# Mutations at the interface of a nanobody and a GNAT acetyltransferase

The target is an acetyltransferase (GNAT) family protein from Alkalibacterium.

Target sequence: MQIGKMNKHEAEAVSQMVANAFYDKFQDKTQLTKKQLQKLLKLVWIQEADSFSMTIFTVQAEGEVVGAFGCSTSGQFKPGLRLLAKTAATIKAIGPRAFVSFVKAGLSTSRNPAPTEWYIDFIAVKESHRNQSIGHDIMDYLTGAALSDPEIDNLTLYVLKGNDRAKHLYEKYGFIEQYSKPESDYYFMKKVIRY

Starting nanobody, numbered sequentially along the chain: QVQLQESGGGLVQPGGSLRLSCAASGLTSSIKITGWFRQAPGKEREFVAMISSALNLIDYADSVKGRFTISRDNGKNTVYLQMDSLKPEDTAVYYCAASTRVNFGWYREENYASWGQGTQVTVSS

Computed backbone of the complex, before any changes:
Amino acid sequence: MQIGKMNKHEAEAVSQMVANAFYDKFQDKTQLTKKQLQKLLKLVWIQEADSFSMTIFTVQAEGEVVGAFGCSTSGQFKPGLRLLAKTAATIKAIGPRAFVSFVKAGLSTSRNPAPTEWYIDFIAVKESHRNQSIGHDIMDYLTGAALSDPEIDNLTLYVLKGNDRAKHLYEKYGFIEQYSKPESDYYFMKKVIRY
Amino acid sequence: QVQLQESGGGLVQPGGSLRLSCAASGLTSSIKITGWFRQAPGKEREFVAMISSALNLIDYADSVKGRFTISRDNGKNTVYLQMDSLKPEDTAVYYCAASTRVNFGWYREENYASWGQGTQVTVSS
């Protein structure tokens, strides 16, 4: 399996995996279908990752994208004219109430990491490949890369409270649940990689 | 404490080739990412290519993909940018840059602490 930066032509496949993985995050809050959600995530998030200080990687097996993850370091939200135009078009298409609901759902796992922290924005694995250790390969890659920078001391992520399989994987990798509000749908988890 | 010096720039006809070099000195073992940027007259400096063993990754700007190749020598103190199929729009001052941090924004100039003085590449129209 090979990990690399997402190419522009891979954005459709990545958006499909992200929509599949996070549909429950948006389902009851936005009234969007999975296909509508996939399109919105592609247009305003996946294709605009630079605006969010997020870099997207793909995991490929035999030329097929089978996994993806996004990572952020400390940075500022810097929307370009393209994102602003897409936002306006989206509001016209679905209305401001639905757009606000979509944004609120997305912001529930939004974070600007500390300078010594890498934030894992998402991890998505193609459904057909979920039992093939792709999550393990992603965690090994991120841990190895973080260890090579002596100024990085922790990794962080959110995991949906009903996703016991993912939470158990992260616990095996040394992530520890942090405080989160009882009404939150997510655990916030941190792995300390150097003290 | 990383110093960088570019070389290999010059005048070339469209369709021609040049090989830029970025020689690093000082605390070279601390370098995690080496990047190439360029600045055309009247334009902002833009990302061209990067190489990082820390990320096990090479990346290119879309405008140069398939024409430019970044590489490193066995000593890892010199990074090269092989530029093939050169076009007039490739005319710019080319800068190498180094980061001692592993970061995910290697395409942004603000994430690089060390810069060379630049080398001029001119592709005649």

All complexes described here are computed models, and the binding outcomes are predicted from them rather than measured.

## The middle of CDR3 and the neighboring loops

The CDR3 variant S99→A/F104→L/G105→M is favored by the calculation over the starting nanobody. Binder L104 keeps the backbone hydrogen bond to target T55 and still lies against C71, T73 and W118, while giving up the ring's packing with T55 and F57. Binder M105 reaches target S53, where glycine made no lasting contact, and position 99 stays off the interface. Leucine may suit this largely nonpolar patch, but no single mutation can be credited. All three enter the working design.

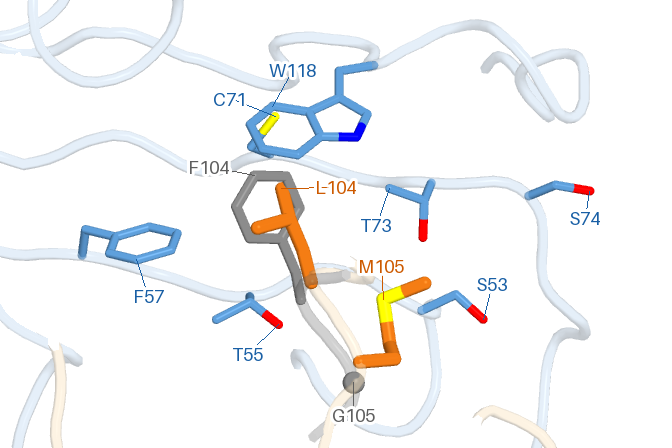
F104→L/G105→M beside target S53, T55, F57, C71, T73 and W118, with old side chains in gray, new ones in orange and target residues in blue. In every panel, a dashed line is a polar contact in that particular model; only those that persist from model to model count as bonds in the text.

With I33→N/S53→T, in binder CDR1 and CDR2, the calculation is essentially indifferent. Neither position holds a contact with the target before or after, which fits the result despite small rearrangements elsewhere. The mutations are not kept.

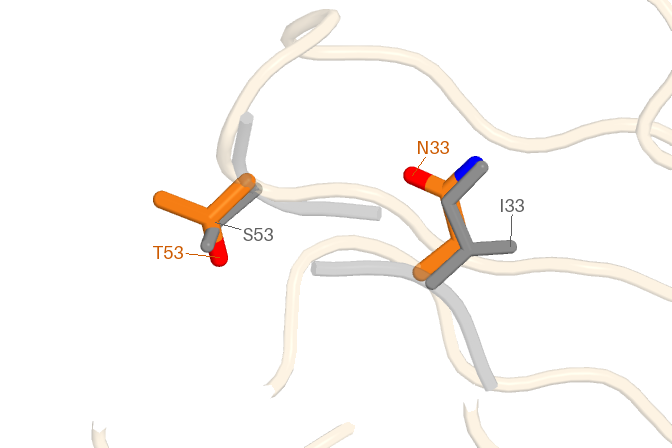
Binder I33→N/S53→T, with no target residue near enough to be drawn.

A54→L/L55→W/V102→K is strongly disfavored, and the variant cannot be placed reliably on the target. In the working design, A54 grazes target A145 and S148, the L55 backbone bonds to target Y141, and V102 nestles against target W118, S148 and D149. Larger side chains may crowd this area, and lysine would bring a charge to a spot filled by a small hydrophobic group.

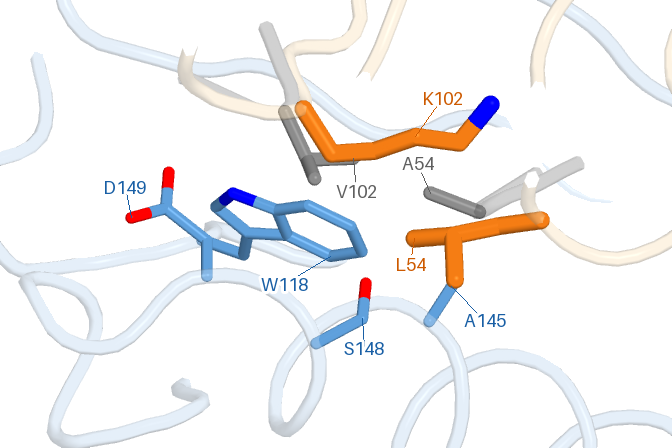
V102→K/A54→L, overlaid on the working design's pose, near target W118, A145, S148 and D149.

The calculation disfavors L104→M/M105→L/E110→L. Binder M104 retains leucine's contacts and adds target F57, while L105 still meets target S53. The clearer losses are electrostatic: L110 cannot form glutamate's salt bridge to target K78, and binder R101 loses its bridge to target E151. These may outweigh the added packing.

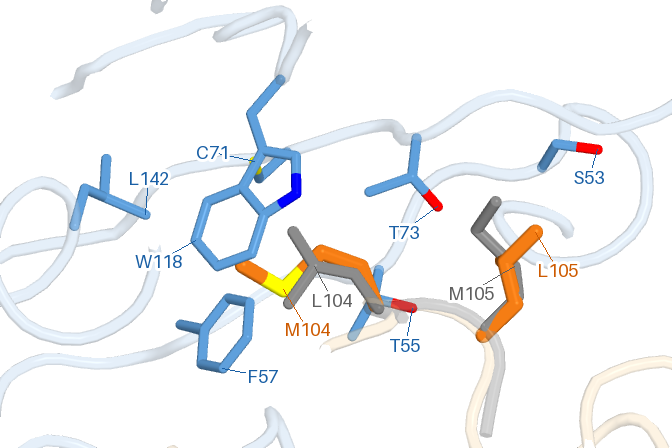
L104→M/M105→L among target S53, T55, F57, C71, T73 and W118.

## CDR2 and the CDR3 stretch from R101 to R108

R101→Y/Y107→R is heavily disfavored. Binder R101 forms salt bridges with target D149 and E151, whereas the neutral tyrosine only brushes D149. Binder Y107, which rests on target D50 and hydrogen bonds to T55, gives way to an arginine close to target K5. Lost attraction at one site and repulsion between positive charges at the other probably both contribute.

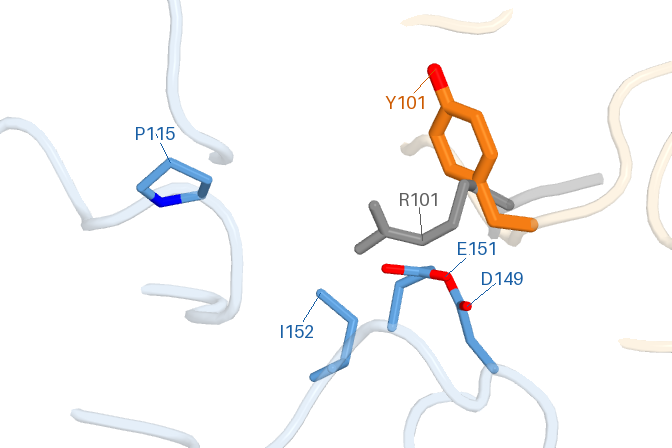
R101→Y beside target P115, D149, E151 and I152.

For K32→R/A54→I/L104→I, the calculation again strongly favors the working design. Binder R32 preserves the hydrogen bond to the target S148 backbone, and I54 sits more firmly against that serine. Binder I104 keeps leucine's contacts and adds target F57 and S72. The contacts do not explain this large decline.

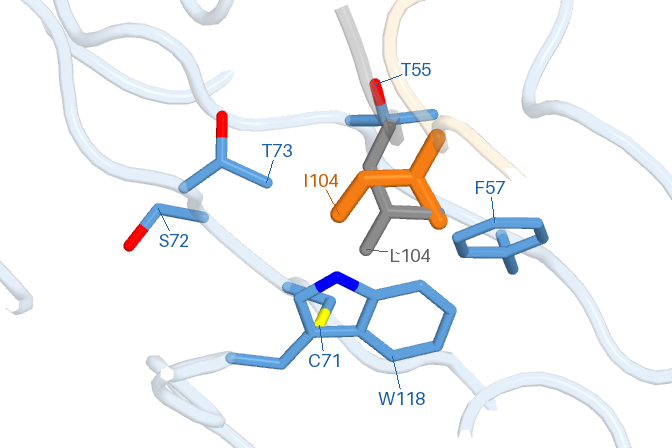
L104→I among target T55, F57, C71, S72, T73 and W118.

L55→R/L104→I is sharply disfavored and yields no dependable model of the complex. Both original leucines hydrogen bond through their backbones, binder L55 to target Y141 and binder L104 to target T55. A new charge at 55, or branching next to the backbone at 104, could disturb these bonds indirectly.

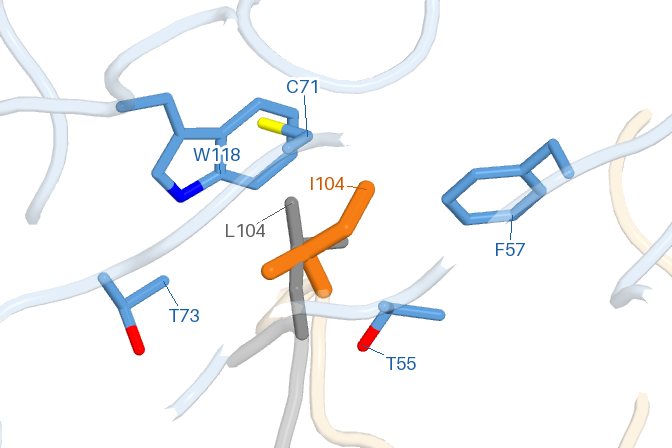
L104→I with target T55, F57, C71, T73 and W118.

The pair L104→Q/Y107→W is also strongly disfavored, leaving the binding geometry uncertain. Glutamine would put a polar amide against target C71 and W118, where it may find little compensation for shedding water. Tryptophan lacks tyrosine's hydroxyl and may be too broad for the space by target D50 and T55.

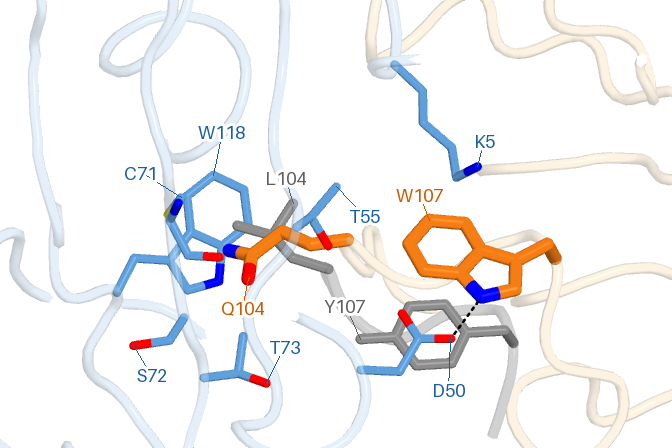
L104→Q/Y107→W near target K5, D50, T55, C71, T73 and W118.

L55→K/R101→F/Y107→W is disfavored by a wide margin, and no convincing complex emerges. Phenylalanine cannot replace arginine's salt bridges to target D149 and E151. That is a plausible cost, although it cannot be separated from the changes beside target Y141 and D50.

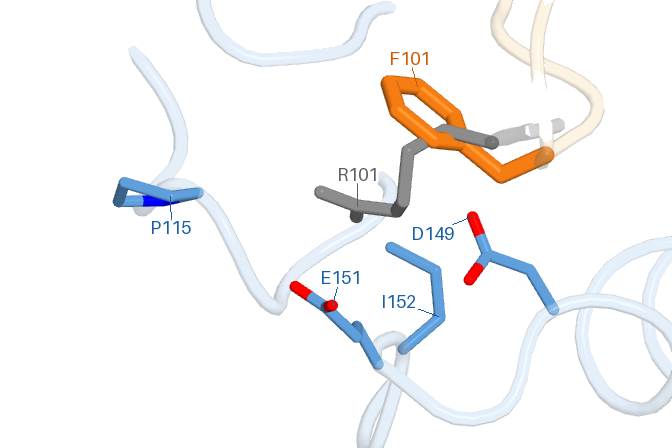
R101→F, superimposed on the working design's pose, with target P115, D149, E151 and I152.

The calculation strongly disfavors L55→F/R108→T and finds no settled position for the nanobody. Binder R108 hydrogen bonds to target S53 and the D50 backbone, and lies along target K78 despite their like charges. Threonine is probably too short to do the same, while a ring at binder position 55 may upset the backbone bond to target Y141.

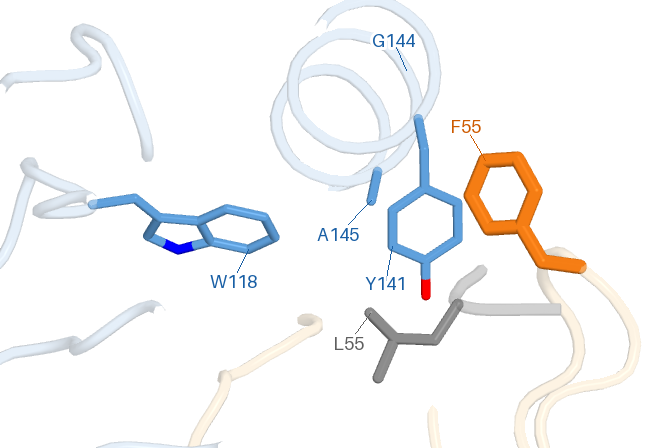
L55→F, placed on the working design's pose, near target W118, Y141, G144 and A145.

## Around target K5, D50 and W118

W106→Y/Y107→L is disfavored. Binder W106 spreads across target K5, T55 and F57, and Y107 engages target D50 and T55, but each replacement only skims K5. Binder M105 gains contact with target D50 and M54, apparently too little to make up for the lost packing.

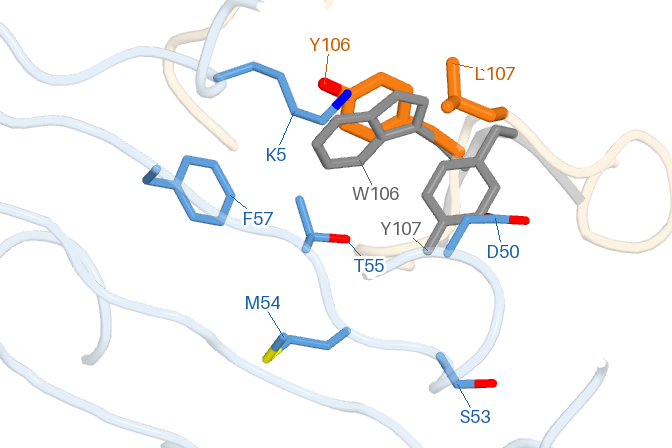
W106→Y/Y107→L beside target K5, D50, M54, T55 and F57.

D59→G/Y107→W comes out heavily disfavored, without a trustworthy bound arrangement. Glycine removes the carboxylate that pairs with target K5 and may loosen CDR2. Tryptophan at 107 could add to the damage near target D50, though it has not been tested alone.

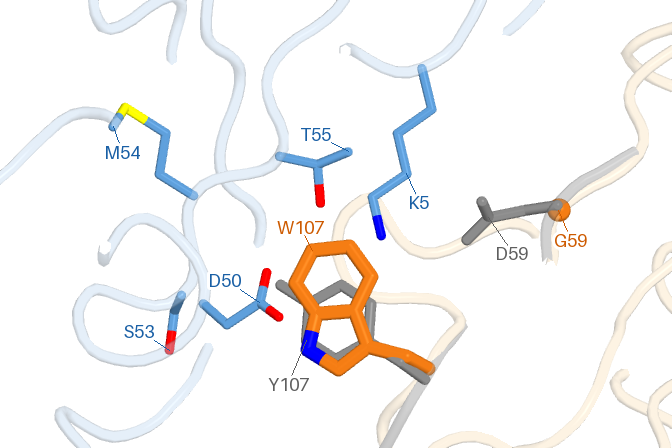
D59→G/Y107→W, overlaid on the working design's pose, with target K5, D50, S53, M54 and T55.

Mutating three consecutive residues, R101→H/V102→Y/N103→Y, is strongly disfavored, and the interface cannot be modeled with confidence. Histidine is shorter than arginine and mostly neutral, so it is likely a poor partner for target D149 and E151. Tyrosine may overfill valine's place by target W118. Binder N103 has no stable contact to lose in the working design.

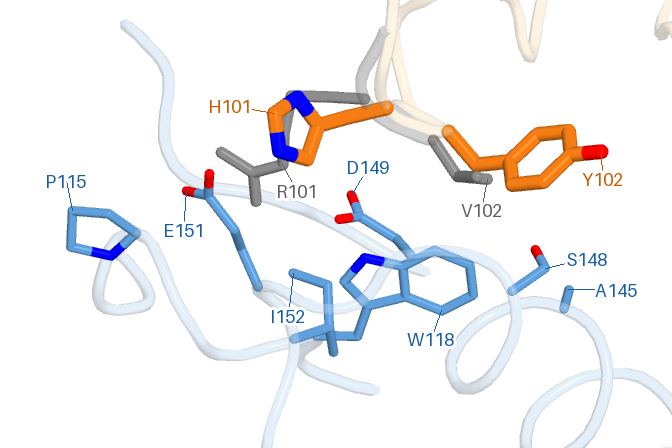
R101→H/V102→Y, set on the working design's pose, near target W118, S148, D149 and E151.

I58→T/Y107→I is favored by the calculation. Binder I107 still leans on target D50 without tyrosine's hydrogen bond to T55, suggesting that this bond and the ring are dispensable. Position 58 makes no steady contact in either form, but neighboring binder L57 moves from target G4 to the more substantial nonpolar surface of target F57. Either mutation could account for the gain, and both join the working design.

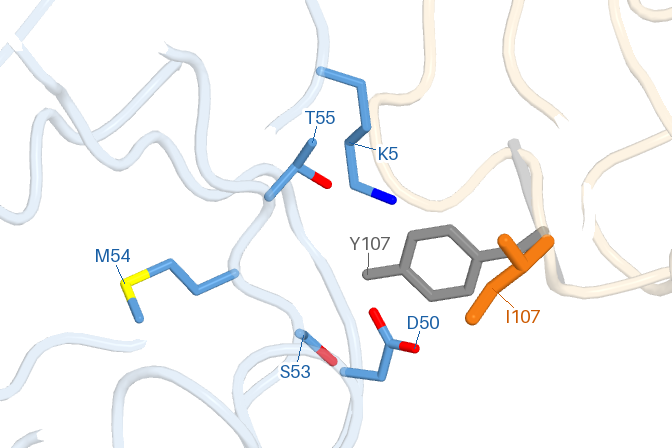
Y107→I beside target K5, D50, S53, M54 and T55.

Against this updated working design, L104→N/R108→Y is strongly disfavored, with no reliable placement on the target. Asparagine offers less nonpolar surface than leucine to target C71, T73 and W118. Tyrosine is unlikely to reproduce arginine's hydrogen bonds, which now reach target S53 and the backbones of D50 and Q76.

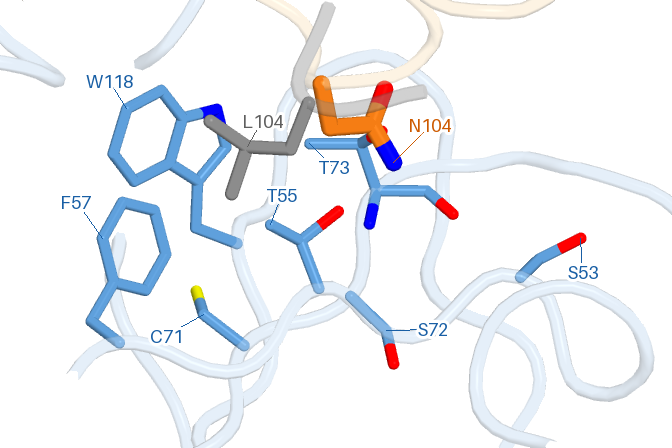
L104→N, superimposed on the working design's pose, among target T55, F57, C71, T73 and W118.

The calculation strongly disfavors L55→E/D59→T/L104→I, whose binding mode remains unresolved. Threonine cannot keep the salt bridge to target K5, glutamate adds a charge near target Y141, and isoleucine alters the shape presented to target C71 and W118. Any of these could be responsible, and none is kept.

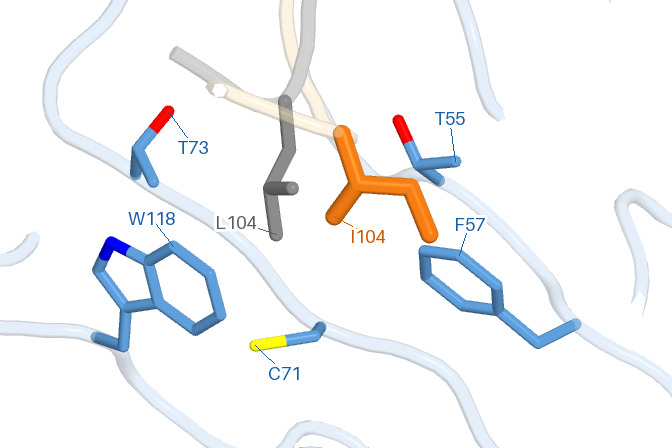
L104→I, laid onto the working design's pose, with target T55, F57, C71, T73 and W118.

## The interface as a whole

The best design overall carries I58→T/S99→A/F104→L/G105→M/Y107→I. The calculation favors it strongly over the starting nanobody and models its interface with confidence.

Final sequence: QVQLQESGGGLVQPGGSLRLSCAASGLTSSIKITGWFRQAPGKEREFVAMISSALNLTDYADSVKGRFTISRDNGKNTVYLQMDSLKPEDTAVYYCAAATRVNLMWIREENYASWGQGTQVTVSS

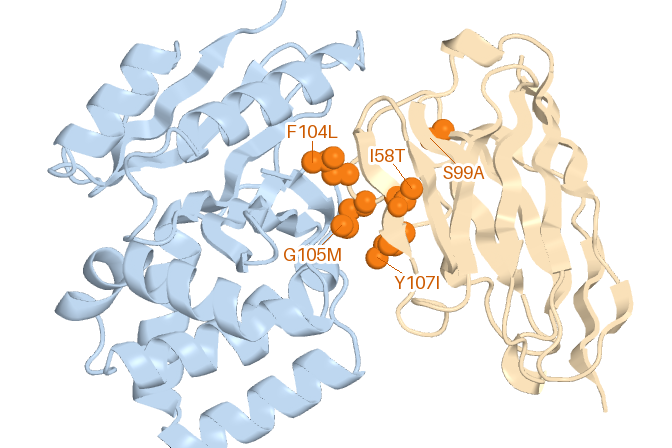
The whole final complex, with the target in pale blue, the binder in pale orange and side chains that differ from the start as orange spheres.

The predictions favor a binder with a hydrophobic CDR3 center: compact V102 against target W118, L104 against target C71, T73 and W118, flexible M105 along target S53 to T55, and broad W106 across target K5, T55 and F57. Isoleucine at 107 is enough to cover target D50. Backbone hydrogen bonds from binder L55, V102 and L104 appear to hold the loops in register.

Around this center, the favored designs keep charged partners: binder D59 for target K5, R101 for the acidic target loop at D149 and E151, and E110 for target K78. They also retain the long, hydrogen-bonding R108.

The predictions argue against removing those charges, enlarging V102, shrinking W106, placing polar residues or isoleucine at 104, aromatic or charged residues at 55, and arginine or tryptophan at 107. Because every variant combines mutations, these preferences are inferred from combinations, and none is established for a single residue.